# Fitting a helical minibinder to a Brix domain

A protein surface that mixes aromatic rings, charged side chains and exposed backbone poses a chemical problem: a binder must cover the oily parts without stranding polar groups away from water. Our example is a Brix domain-containing protein from Candidatus Thorarchaeota.

Target sequence: MPTVLITTSRNTSNRVRSFVRDLHSVLPRSERFNRGGMNIKELVARISQSDAKAALVITMFKGNPRTIQILLPTGSIGATLFLESAILRREIIPDKGPRISGAISVCIEENTSQQARILADSLSELLDVMVSERTFPMCIGEKGRGQIELWLSSLPNGKILWTHYHALDAKEIGPRMRITKYERS

The starting minibinder, 70 residues long: SSEERRRAIERAMREVWLKLQREEEEIEEAPDPHPDKDSKKVVRAIREDMEADRKTFRALAAALRDARRQ

In silico complex, binder last:
């Protein structure tokens, strides 16, 4: 049973769909599906039927991912991440990347901004994973083959970096997002 | 001491990770492919440095795991 569903808005693009696939590949206990013509009522029903905590709905602007909306089983938007950029895995790893085995931790940079910490806590709750503070991304050394670290840190002007690293060798595997704002409702 | 060794390894890993971040930024700023051989040479050199740095990081991670078991 997935904890989180991942899909797009009805208005979407191949680039947004690729981003959804990339995001799904690094989020534990997640399920991806095509939005098609599904309206909000049908989407909410699917969240409830899956016993998921939420759906991540990636919206589009001019062909690019624009926001990630956290849609609750109640039908309300619990939060929205506003994206400045979303970089696909293939744009970060031009060759075949490492095999991803799906185990993940949420890591934040020590002394990061309050916004990044609030987002980390939200992701910890959504994904049922612990948050660790570190000076560099390192998930789990003892069992680290194929392990992925979800890394959150602060960027200038209050923005948040969200990216993903292969824990064994610190190779960035993406996707990578620069977030201008995390707005909770 | 054992604790001092673990801390030294962690500091080294942080330094290598920060270097990898700077190298990644240089790759992102590199121009698209074009006939200018200077930009191709720069990108290749950065990728070679990154590969060496990833090997160093992996070796340090293994050393840290061994040190934690002791």
């Amino acid at each position: 049973m997935p904890t989180v569903l991942i899909t797009t808005s009805r208005n979407t693009s191949n680039r947004v769909r690729s981003f959804v696939r990339d995001l799904h590949s690094v989020l534990p206990r997640s399920e991806r599906f095509n939005r098609g013509g599904m309206n909000i009522k049908e989407l909410v029903a699917r969240i409830s039927q899956s016993d998921a905590k939420a759906a991540l709905v990636i919206t589009m602007f001019k062909g690019n991912p624009r926001t990630i909306q956290i849609l609750l089983p109640t039908g309300s938007i619990g939060a929205t991440l506003f994206l400045e950029s979303a970089i696909l895995r293939r744009e970060i790893i031009p060759d075949k990347g490492p095999r991803i085995s799906g185990a993940i931790s949420v890591c934040i940079e020590e002394n990061t901004s309050q916004q990044a910490r609030i987002l980390a806590d939200s992701l910890s709750e959504l994904l049922d994973v612990m948050v660790s503070e570190r000076t560099f991304p390192m998930c789990i050394g003892e069992k680290g083959r194929g392990q992925i670290e979800l890394w959150l840190s602060s960027l200038p002007n209050g923005k948040i970096l969200w990216t993903h690293y292969h824990a064994l060798d610190a190779k960035e595997i993406g996707p990578r997002m620069r977030i201008t704002k995390y707005e909770r409702s | 001491s054992s604790e001092e060794r673990r801390r030294a390894i962690e500091r080294a890993m942080r330094e290598v990770w920060l270097k990898l971040q700077r190298e990644e930024e240089e790759i992102e700023e590199a121009p698209d492919p074009h006939p200018d051989k200077d930009s191709k040479k720069v990108v290749r050199a950065i990728r070679e440095d990154m590969e060496a740095d990833r090997k160093t990081f992996r070796a340090l991670a293994a050393a840290l795991r061994d040190a934690r078991r002791q």

Nothing here is measured in a lab; every structure and outcome is a computed prediction. A script picks the edits and applies them to the best design so far, called the template. Residues belong to the binder unless identified as the target's.

## Design 1

How would binding shift if the binder took on R54S+F57T+R65Y?

Prediction: It would likely weaken. These helix 2 edits remove two positive charges and swap the ring at position 57 for a small polar group. Neither this design nor the start has a reliable placement on the target, so contacts cannot explain the difference.

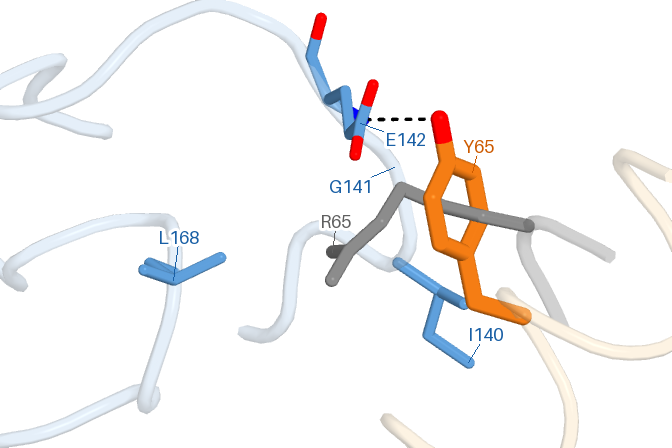
R65Y near target Ile140, Gly141, Glu142 and Leu168, with the old side chain gray, the new one orange and target residues blue. Each close-up shows one of several predicted models, with close polar atoms joined by dashes; a bond that most other predictions lack is treated as absent in the text.

## Design 2

Does L20Y+R68E improve the fit to the target?

Prediction: No, modelled binding worsens. Helix 1 gains a bulkier side chain and a charge flips near the end of helix 2. The binder's position remains uncertain, leaving the cause open.

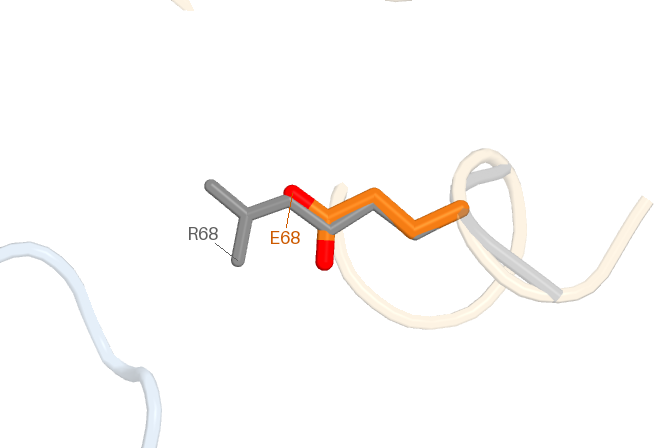
R68E with the two binders overlaid and no target residue near enough to draw.

## Design 3

Is E24D+F57L+R65L a stronger binder than the template, or a weaker one?

Prediction: A weaker one. An acid in helix 1 shortens, and leucines replace a ring and a positive charge in helix 2. There is again no trustworthy interface to interpret, and the start remains the template.

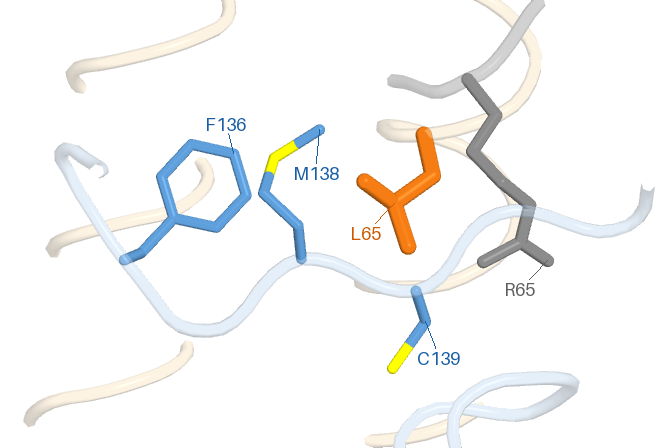
R65L with the binders overlaid, beside target Phe136, Met138 and Cys139.

## Design 4

Would E24A+R54S be a gain or a loss for binding?

Prediction: A large gain. The binder now settles into a defined position. Ser54 hydrogen-bonds to the backbone of target Asp169 and rests against target Lys171, while Ala24 makes no lasting contact.

Serine plausibly fits where a long, positive arginine would crowd that loop and repel its lysine. Removing Glu24 may also relieve an unfavorable charge, but neither edit is tested alone. Both enter the template.

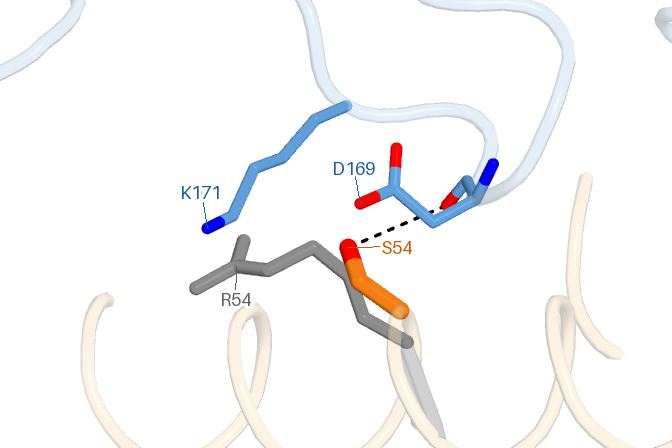
R54S beside target Asp169 and Lys171.

## Design 5

Is E51D+R68Y+R69A beneficial, detrimental or neutral?

Prediction: Detrimental. Glu51 forms a salt bridge with target Lys171 that the shorter Asp51 misses here, and Ser54 also loses touch with that lysine. Tyr68 picks up target Ile140, while position 69 stays off the interface. New packing near the helix end apparently fails to repay the losses in its middle.

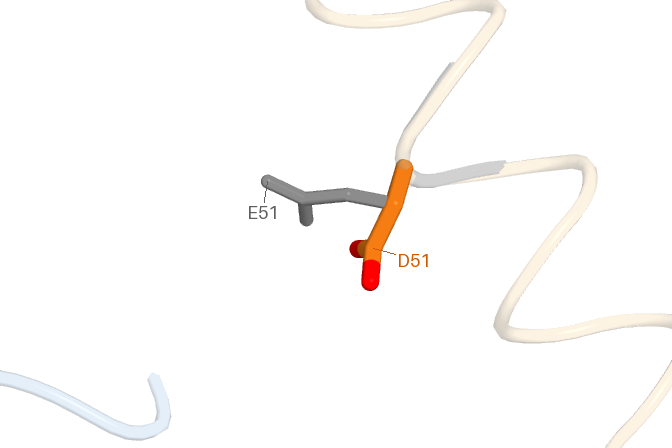
E51D with the binders overlaid and no target residue within drawing range.

## Design 6

What would happen to binding with W17F?

Prediction: It would probably strengthen greatly. Trp17, in helix 1, sits against target Phe136, Pro137, Trp151, Tyr165 and Ala170. Phenylalanine keeps all of these neighbors except the alanine.

With no added contact to explain the gain, a reasonable inference is that the smaller, wholly nonpolar ring seats more comfortably in this aromatic patch. W17F is carried forward.

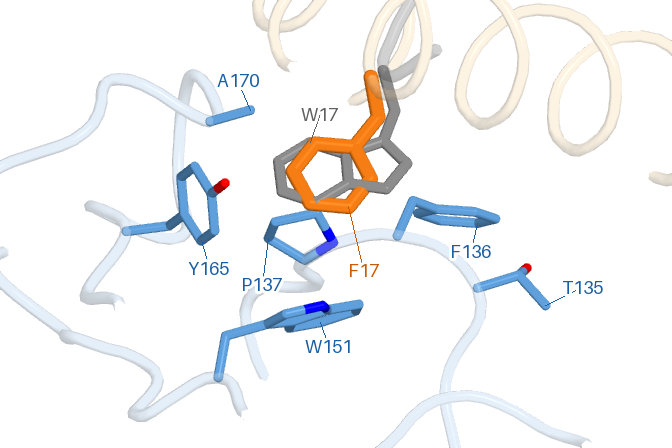
W17F among target Thr135, Phe136, Pro137, Trp151, Tyr165 and Ala170.

## Design 7

Does P31R+R58E+A62L make the interface more complementary?

Prediction: Yes, computed binding improves. In the binder's loop, where proline had no steady partner, Arg31 lies against target Ile87 and forms a salt bridge with target Glu91. Glu58 keeps the old arginine's packing against target Leu168 and Asp169, and position 62 stays out of contact. Elsewhere, Glu28 gains a hydrogen bond to target Ser85, and Arg47 gains one to the backbone of target Arg90.

These gains seem to outweigh the like charges introduced, with Arg31 near target Arg15 and Glu58 near target Asp169. All three edits join the template.

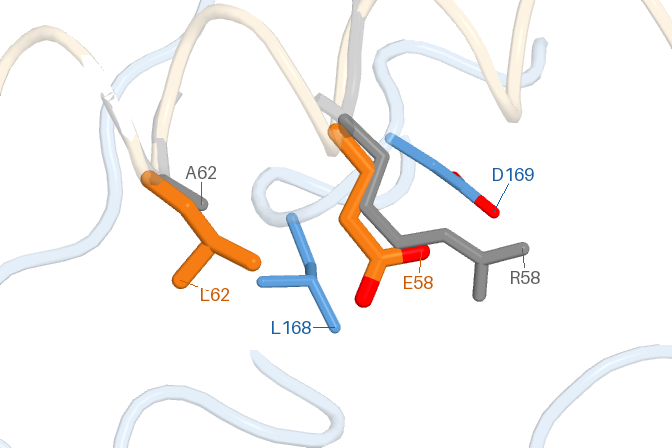
R58E+A62L with target Leu168 and Asp169.

## Design 8

Does F17H+I27V give a stronger binder or a weaker one?

Prediction: A much weaker one. His17 stays in the aromatic patch but loses the contacts Phe17 makes with target Thr135 and Trp151. Val27 gives up isoleucine's faint touch on target Glu91 and Ile92. A smaller, polar ring probably suits the patch poorly, though the valine may share the blame.

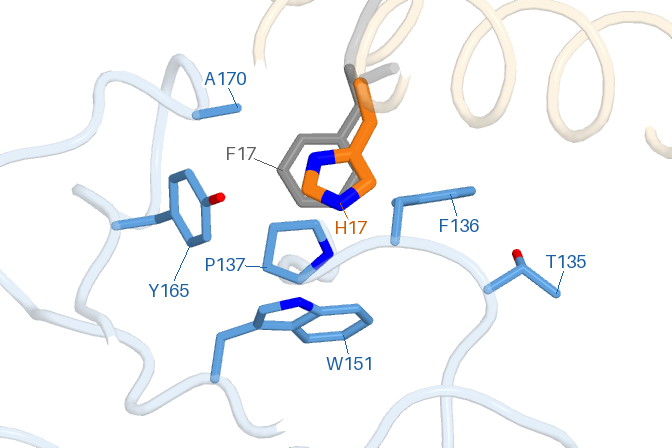
F17H with target residues including Phe136, Pro137, Trp151 and Tyr165.

## Design 9

Would binding gain or lose from M50F?

Prediction: It would lose heavily. Met50, in helix 2, only grazes target Ile92, whereas Phe50 leans on target Lys171. Over in helix 1, Phe17 loses target Thr135 and Glu28 loses its bond to target Ser85. The rigid ring may shift the binder where flexible methionine can adapt.

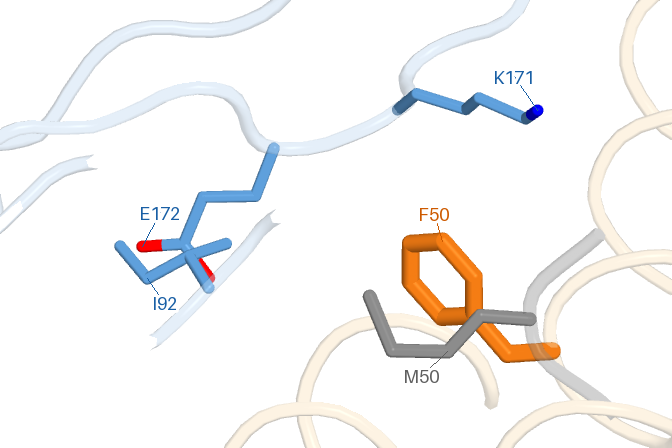
M50F near target Ile92, Lys171 and Glu172.

## Design 10

Which label fits E10F+M13F+E51D: beneficial, detrimental or neutral?

Prediction: Strongly detrimental. Both new helix 1 rings touch target Phe136, as Glu10 and Met13 do, and Phe13 also reaches target Met138. Asp51 keeps the salt bridge to target Lys171 this time. The helix 1 contacts lost in design 9 disappear again, hinting that extra bulk alters how the helix sits.

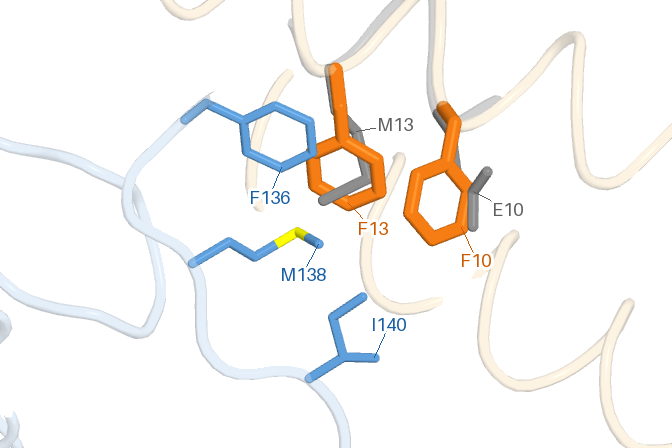
E10F+M13F beside target Phe136, Met138 and Ile140.

## Design 11

How would binding respond to R14D+F17Y+S54V?

Prediction: It would likely weaken sharply. The binder can no longer be placed reliably, so only the old contacts offer clues. Asp14 reverses a charge that pairs with target Glu109, Tyr17 adds a hydroxyl to the ring in the aromatic patch, and Val54 puts a branched group where serine meets the backbone of target Asp169. Any could contribute.

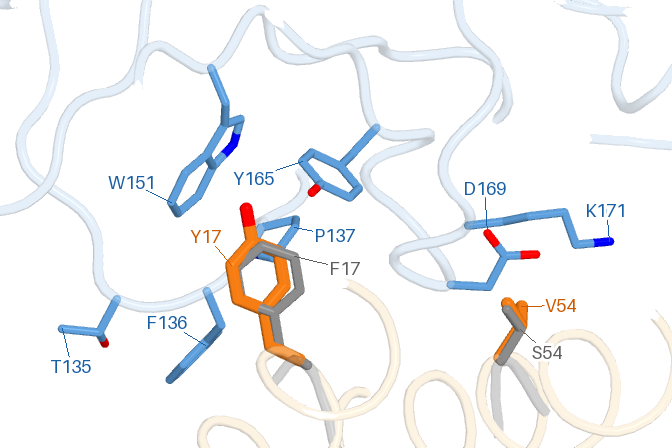
F17Y+S54V overlaid on the template, with target residues including Trp151, Tyr165, Asp169 and Lys171.

## Design 12

Does E10Y improve complementarity with the target?

Prediction: No, expected binding worsens. Tyr10 retains glutamate's contact with target Phe136 and adds target Met138, but Phe17, Ala24 and Glu28 each give up a partner. As in design 10, a ring here may pack locally at the expense of the overall fit.

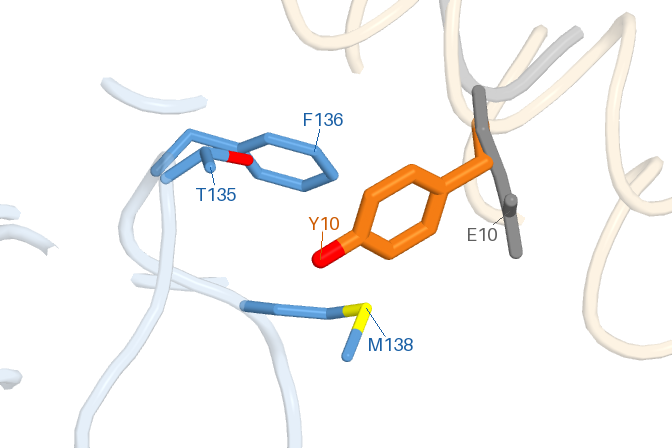
E10Y beside target Thr135, Phe136 and Met138.

## Design 13

Which better describes R31L+E58D: stronger than the template, or weaker?

Prediction: Far weaker. Leu31 cannot make arginine's salt bridge with target Glu91 and no longer rests on target Ile87. Asp58 scarcely reaches target Leu168 and Asp169. Both edits ease like-charge encounters, which suggests that the lost pairing and reach matter more than those repulsions.

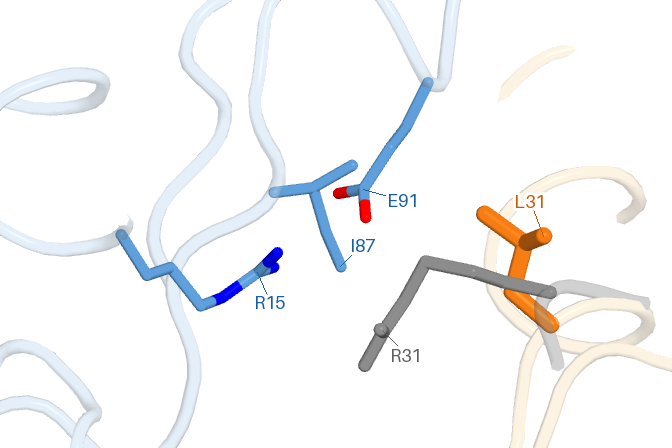
R31L near target Arg15, Ile87 and Glu91.

## Design 14

Would E10A+M13E+R47K count as a gain or a loss?

Prediction: A large loss. No dependable binding arrangement remains. In the template, Glu10 and Met13 cover target Phe136, while Arg47 in helix 2 hydrogen-bonds to the backbone of target Arg90, Glu91 and Ile92. Lysine keeps the charge but lacks arginine's broad fan of donors. That could matter, as could poorer cover for the target's ring.

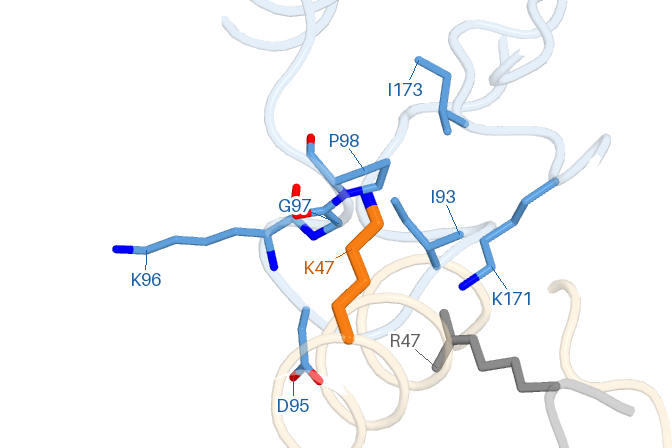
R47K overlaid on the template, with target residues including Ile93, Asp95, Lys96 and Lys171.

## Design 15

Should R14A be called beneficial, detrimental or neutral?

Prediction: Roughly neutral. Ala14 gives up arginine's salt bridge with target Glu109 and its hydrogen bond to the backbone of target Thr135. These interactions may barely repay the cost of shedding water.

The bond from Glu28 to target Ser85 also goes, so its loss alone is unlikely to explain designs 9, 10 and 12. The template keeps Arg14.

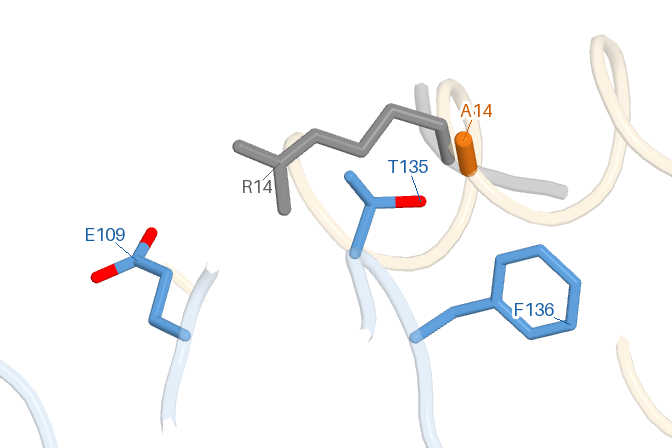
R14A beside target Glu109, Thr135 and Phe136.

## Design 16

Which way would binding move with R31Y+F57N?

Prediction: It would probably weaken a great deal. Tyr31 hydrogen-bonds to target Arg15 but forfeits the salt bridge with target Glu91. Phe57 spans target Phe136, Pro137 and Leu168 through Ala170, whereas Asn57 merely brushes the surface, and Ser54 loses its bond to the target backbone. Removing the ring plausibly loosens this region, although the two edits' effects cannot be separated.

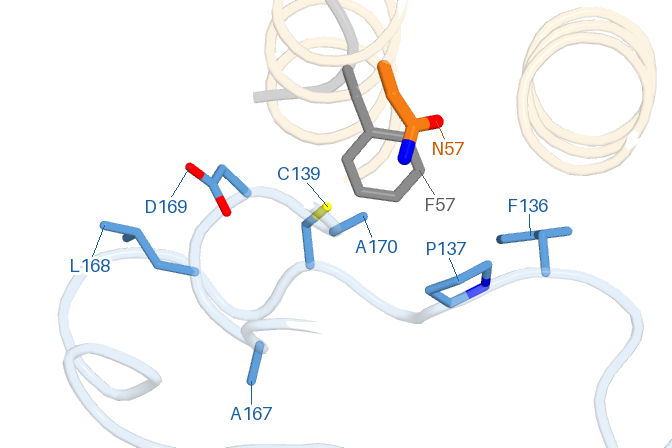
F57N with target residues including Phe136, Pro137, Leu168, Asp169 and Ala170.

## What this target wants

Design 7 is the overall best, carrying W17F+E24A+P31R+R54S+R58E+A62L. It has a confidently modelled interface and is predicted to bind far better than the start.

Its sequence: SSEERRRAIERAMREVFLKLQREAEEIEEARDPHPDKDSKKVVRAIREDMEADSKTFEALALALRDARRQ

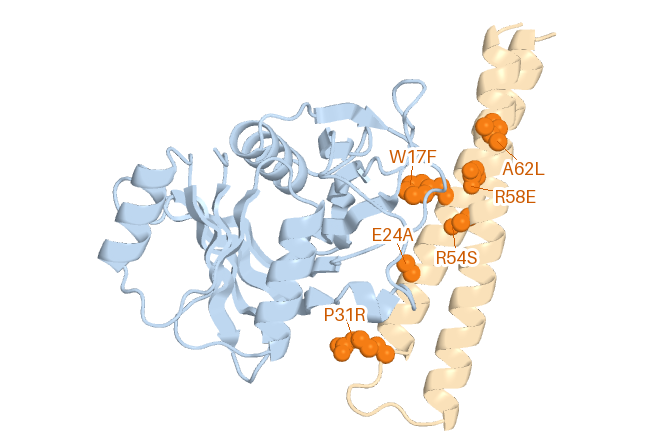
The whole final complex, with the target pale blue, the binder pale orange and side chains that differ from the start as orange spheres.

The predictions favor a nonpolar center, with Phe17 on the target's aromatic patch and Phe57 spanning the neighboring loops. The evidence is cleanest at position 17, where phenylalanine beats tryptophan as a lone edit.

Around that center, they favor small residues at 24 and 54 and long side chains at 31 and 58, with Arg31 facing target Glu91, though these preferences come from combined edits. Arg47 holds the target backbone, Glu51 pairs with target Lys171, and the never-edited Glu28 pairs with target Arg176 and Arg178. The Arg14 salt bridge appears dispensable.

The predictions discourage tyrosine at 10 and phenylalanine at 50, along with combinations that put polar groups at 17 or 57 or shorten the side chains at 47, 51 or 58. On this surface, well-matched size and reach appear to count for more than added bulk.